The target was the DUF2634 domain-containing protein from Clostridium septicum.

Target sequence: MKINDGFILLSKDKELLNGGNVEFSGDSIPNINYYSKSIFIDKHGERDTILLNSISHEGDYKVDSLRDELLANKTIGTISSETLFSNTDIDSIKDNLYFCFEYKTTNNEKKEIVVKLDVNEVNLNSVNLVSN

Starting minibinder sequence: GLSELFEDIKLGVIKNKGDYISILFSFEVSDDDVVLYINYKSLNPENEESDKRLVKSIAKTLKEILSERVKELFGDKKFRVKIQ

Folding the sequences together gives this model.
Amino acid sequence: MKINDGFILLSKDKELLNGGNVEFSGDSIPNINYYSKSIFIDKHGERDTILLNSISHEGDYKVDSLRDELLANKTIGTISSETLFSNTDIDSIKDNLYFCFEYKTTNNEKKEIVVKLDVNEVNLNSVNLVSN
Amino acid sequence: GLSELFEDIKLGVIKNKGDYISILFSFEVSDDDVVLYINYKSLNPENEESDKRLVKSIAKTLKEILSERVKELFGDKKFRVKIQ
């Protein structure tokens, strides 16, 4: 399972998480009737979920089609607000950011996969000023 | 000056361990334009397409956030973002 194309941007007016895409590398995903993809910050053992994308097929839906929708829908999502990370500094976020994939099989078996995310800060540098 | 455009902004990329990307930013101001250049290098060739998508997403987000700041500092100049 790989996560690509994700980034965090913090500014005075906006905090943004782009969760990017998740790629599953195994053929072992069973028939499922529920899944969620989420990103959370670990705050001293407490999960602060920042982004959540979940789907459930109950009632009139075909039970075995949700696996194909999961494999086709690679995006985790994007979320922003003025205080998305509660003004947590980027160094603390870098050490405590996680992805969580949860699913329930058609036999009601639940499984959870948690992966620590590797966040690399990009320095923004000043530039040449050219006039005329 | 130009340092005011980025002063409060922190950017972090989410990567798999060992999949480092190099990203550099520069501004150019001319008579009609303010241009943000984004230069990147994938250190893992297998990630070139995903790194290109990542940089395009970053560019879109930065253009949205910086557009008002560029208008305040440089008036009616056209703000453009170019990936190299």

All structures were computed models of the complex, and all binding outcomes were predicted from them rather than measured.

The first trial combined F6M in helix 1, I9L in the following loop, G12Q in strand 1 and E28L in strand 2. Binder F6 and I9 had touched target L124, I9 also met target L9, G12 paired with the backbone of target I8, and E28 had no steady partner. The variant was a poorer predicted binder. Q12 reached target I90, K94, V119 and E121, but M6 only grazed L124, a loss that may have outweighed those gains.

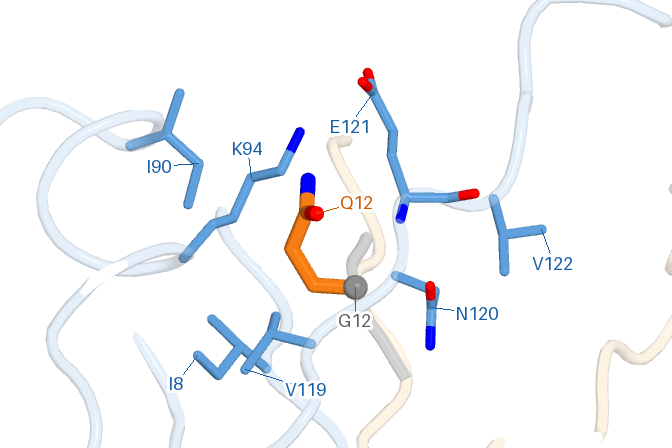
G12Q is shown near target I8, I90, K94, V119 and E121, with the old side chain gray, the new one orange and target residues blue. Each close-up shows one of several predicted models, with close polar atoms joined by dashes; the text follows the consensus of the predictions, so the two can differ.

The second trial joined F6E and I9L with D31Y in a loop and D51H in helix 2, where the aspartates had brushed target N132 and D5, respectively. The predicted effect was negative. L9 kept the isoleucine's partners and Y31 lay against target N132, while E6 exchanged packing on target L124 for a hydrogen bond to S126. Lost nonpolar contact at position 6 was again a plausible cause, though not an isolated one.

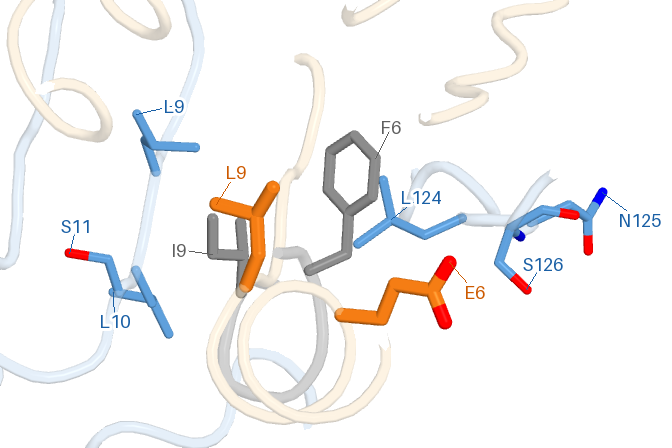
I9L and F6E are shown near target L9, S11, L124 and S126.

Next came K10R and L11I in strand 1, F25R in strand 2 and S50V in helix 2. On the target, K10 had touched L10 and I90, L11 had met F7 and V122, F25 had covered V122 and L124, and S50 had rested on N4. The set was expected to reduce affinity. Backbone pairing survived, but I11 shifted to target L9 and R25 to target N125 and S126, suggesting a cost for uncovering hydrophobic surface.

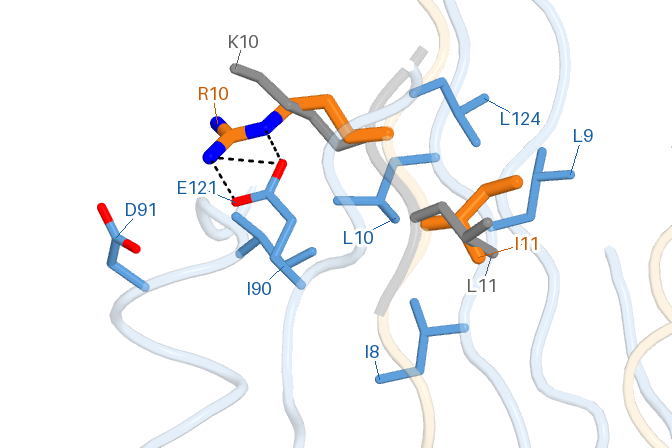
L11I and K10R appear beside target L9, L10, I90 and E121.

The fourth trial, F27V, shortened a strand 2 residue that had skimmed target N128. Predicted binding was essentially unchanged. V27 formed a backbone hydrogen bond with target L129, and the ring appeared dispensable.

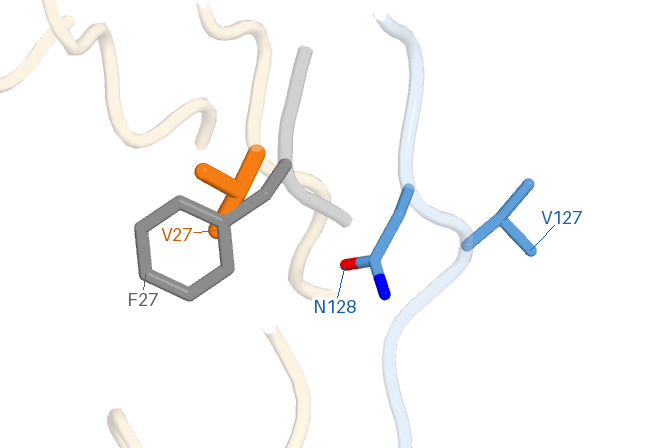
F27V is shown with target V127 and N128.

In the fifth trial, L11M replaced the leucine lying against target F7 and V122. The predicted effect was neutral. M11 kept the backbone bond to V122 and leaned on target L124, perhaps trading one hydrophobic contact for another.

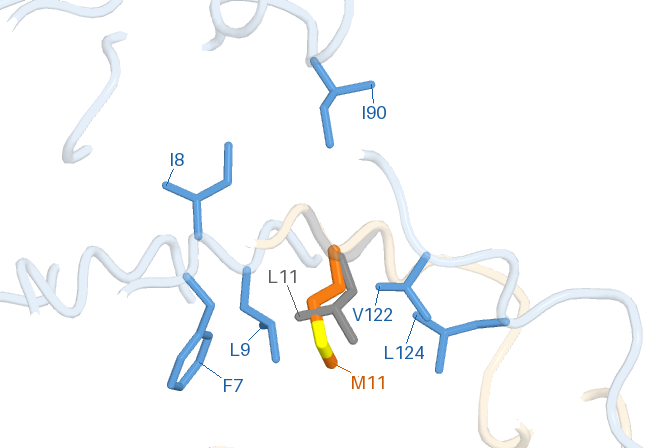
L11M appears among target F7, L9, V122 and L124.

The sixth trial, V13M, altered a strand 1 residue that both touched target N120 and paired with its backbone. Expected affinity stayed about level. The methionine settled against target V122 and preserved the pairing, which may have mattered more than the side chain's partner.

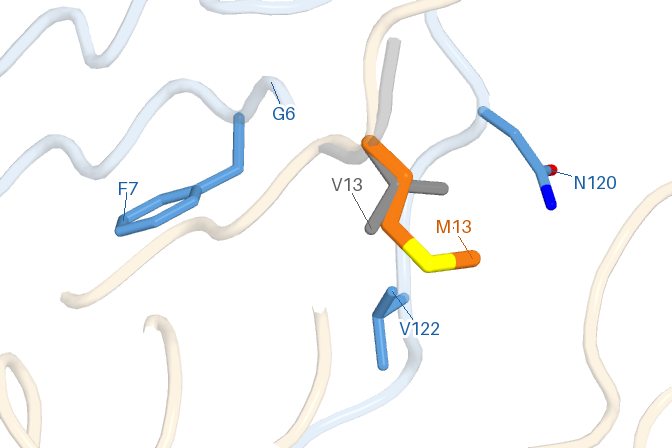
V13M is shown near target F7, N120 and V122.

K10L, the seventh trial, removed the charge from a residue resting on target L10 and I90. It was a comparable predicted binder. Leucine retained both contacts and the backbone bond, suggesting that it could stand in for the hydrocarbon portion of lysine.

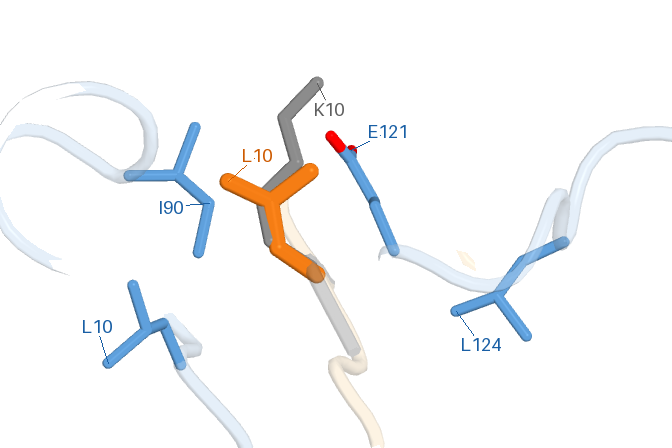
K10L appears with target L10, I90, E121 and L124.

The eighth trial introduced R69H in helix 2, where the arginine had no stable target contact. No appreciable change in binding was predicted. Histidine likewise found no partner, and the starting design remained the parent.

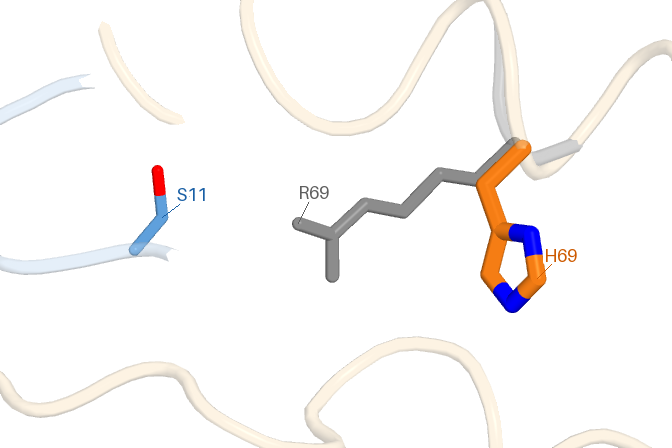
R69H is shown with target S11.

The ninth trial combined K10E, V13P, E28R and L54E. Binder K10 had touched target L10 and I90, V13 had met N120, E28 had been free, and L54 in helix 2 had covered target D5, G6 and F7. The combination was predicted to impair binding. P13 kept its backbone bond and R28 grazed target V130, but E10 lay near target E121, and E54 lay near target D5 without reaching F7. Charge repulsion and lost packing were likely contributors.

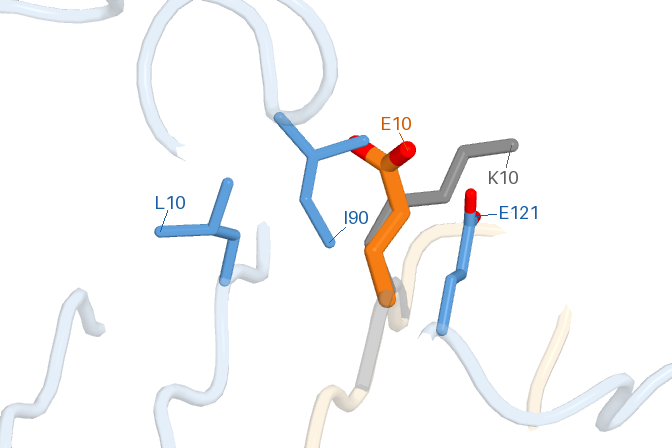
K10E appears beside target L10, I90 and E121.

In the tenth trial, S50K replaced the helix 2 serine that rested on target N4. The variant was a better predicted binder and became the parent. K50 lay against target D5, which gained a backbone bond to binder I14 and a salt bridge to binder K15. This rearrangement probably outweighed D5's lost salt bridge with binder R53 and its new proximity to binder D51.

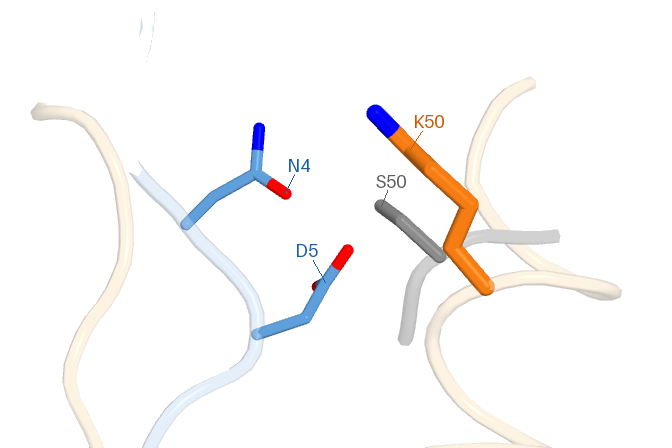
S50K is shown with target N4 and D5.

The eleventh trial made V13P and I14V in strand 1, Y20F in the following loop, and the reversion K50S. On the target, V13 had paired with N120, I14 had touched G6, F7 and L117, Y20 had brushed N120, and K50 had met D5. The set was expected to enhance affinity, and all four substitutions were carried forward. P13 added contact with target V122, V14 additionally reached L97 and V119, and F20 lay across D118, V119 and N120. Binder N16 and K17 also engaged the target's first three residues. A closer nonpolar fit was a reasonable explanation, although no single substitution could be credited.

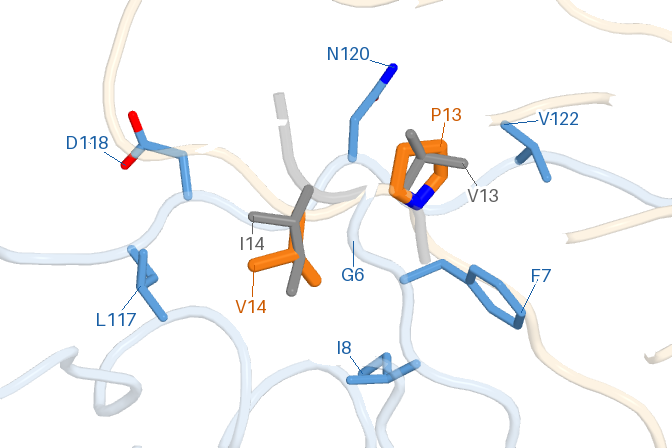
I14V and V13P appear among target G6, F7, L117, N120 and V122.

The twelfth trial, G12K, added a side chain where the new parent had only backbone pairing with target I8. Predicted affinity was about the same. The lysine touched target I8 and V119 and formed a salt bridge with E121. Binder K10 lost target I90 and binder L11 lost target L9, possibly cancelling the benefit.

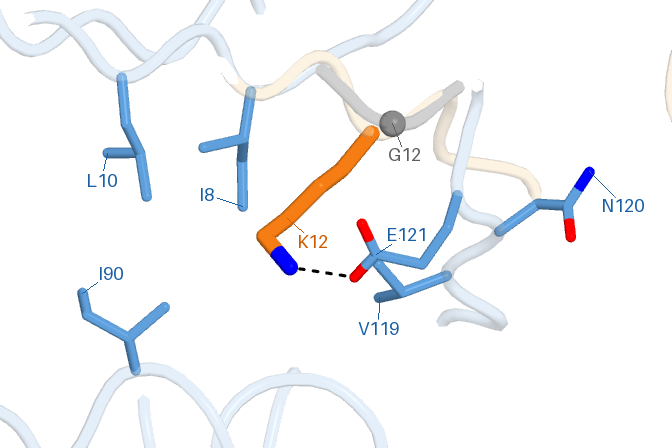
G12K is shown near target I8, I90, V119 and E121.

The thirteenth trial combined G12D, F27Y, E28S and R69K. In the parent, G12 paired with target I8, F27 skimmed target V127 to L129, E28 was free, and R69 now formed a salt bridge with target D13. The predicted effect was strongly negative. Y27 gained packing and backbone bonds, but D12 sat against acidic target E121, K69 did not keep the bridge, and binder D8 lost contacts with target S11 and K12. Since lysine had been tolerated at position 12, any penalty there more likely reflected charge than size.

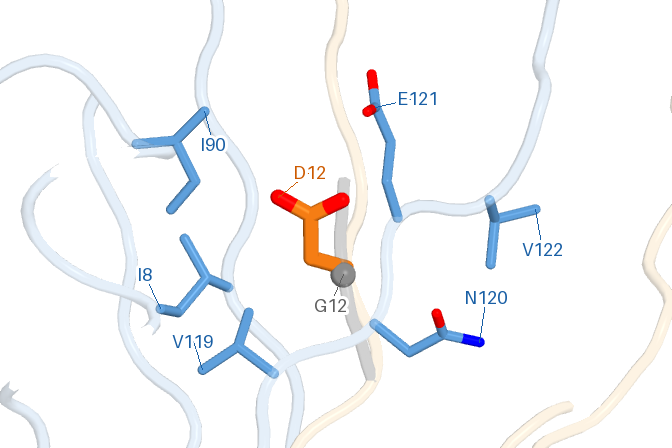
G12D appears beside target I8, V119, N120 and E121.

V29L, the fourteenth trial, enlarged a strand 2 residue in marginal contact with target V130 and S131. It made little difference to predicted binding. Leucine remained just as peripheral, which probably explained the tolerance.

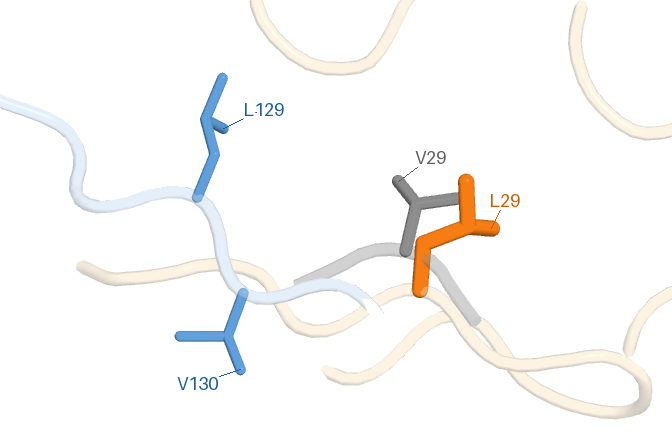
V29L is shown with target L129 and V130.

The fifteenth trial tested K10R alone, at a lysine that touched target I90 and formed a salt bridge with target E121. The variant and parent were similar predicted binders. Arginine kept both interactions and added packing on E121, so either basic residue seemed adequate.

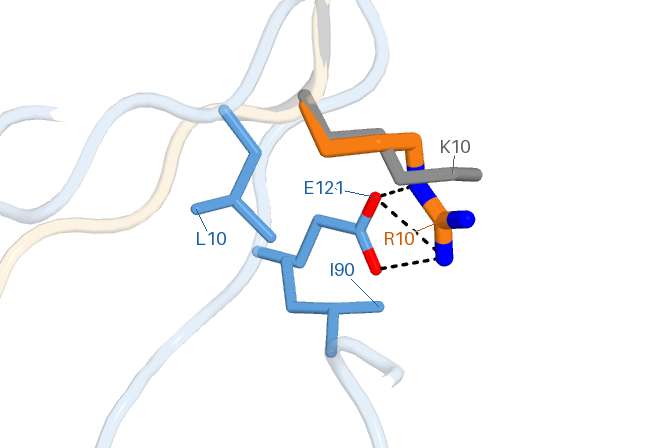
K10R appears near target L10, I90 and E121.

The sixteenth trial brought together D8T in the first loop, S26E in strand 2, and L54A and R69Q in helix 2. On the target, D8 had touched S11 and hydrogen-bonded to the K12 backbone, S26 had grazed V127, L54 had covered D5 and F7, and R69 had paired with D13. The variant was a much poorer predicted binder. E26 gained a hydrogen bond to target N128, but T8 and Q69 scarcely reached their partners, and A54 lost target F7. Any of these losses could have contributed.

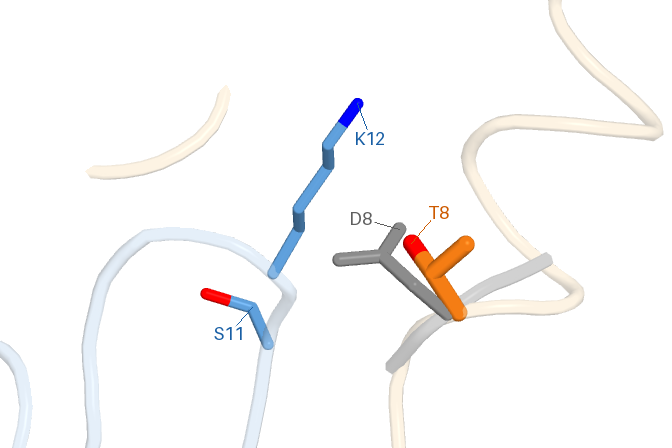
D8T is shown with target S11 and K12.

The best design came from the eleventh trial. It differed from the start by V13P, I14V and Y20F and was a far better predicted binder.

Final sequence: GLSELFEDIKLGPVKNKGDFISILFSFEVSDDDVVLYINYKSLNPENEESDKRLVKSIAKTLKEILSERVKELFGDKKFRVKIQ

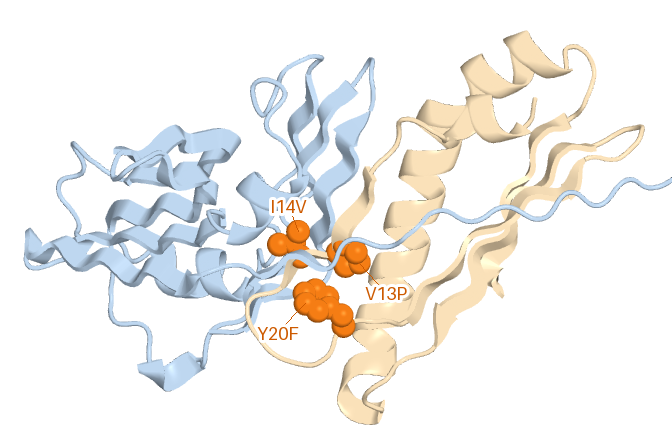
The final complex is shown with the target pale blue, the binder pale orange and the side chains that differ from the start as orange spheres.

Overall, the predictions favored a binder whose residues 10 to 15 paired through their backbone with two target segments, G6 to L10 and D118 to V122. Nonpolar side chains suited this core: leucine or methionine at 11, and P13, V14 and F20 as a group. Around it, the favored design kept binder F6, I9 and F25 against target L124, and binder L54 and I58 against target F7. Its polar contacts included binder D8 with the target K12 backbone, R53 with target D5, and R69 with target D13. Binder position 10 accepted lysine, arginine or, in the starting design, leucine, all of which reached target I90.

The predictions disfavored designs with acidic residues at binder positions 10, 12 or 54, close to target E121 or D5. They also disfavored designs that gave up the aromatic rings at 6 or 25, the bulk of L54, or the D8 and R69 contacts, although all these cautions rested on combined substitutions. Single substitutions at peripheral positions 27 and 29 offered no predicted gain.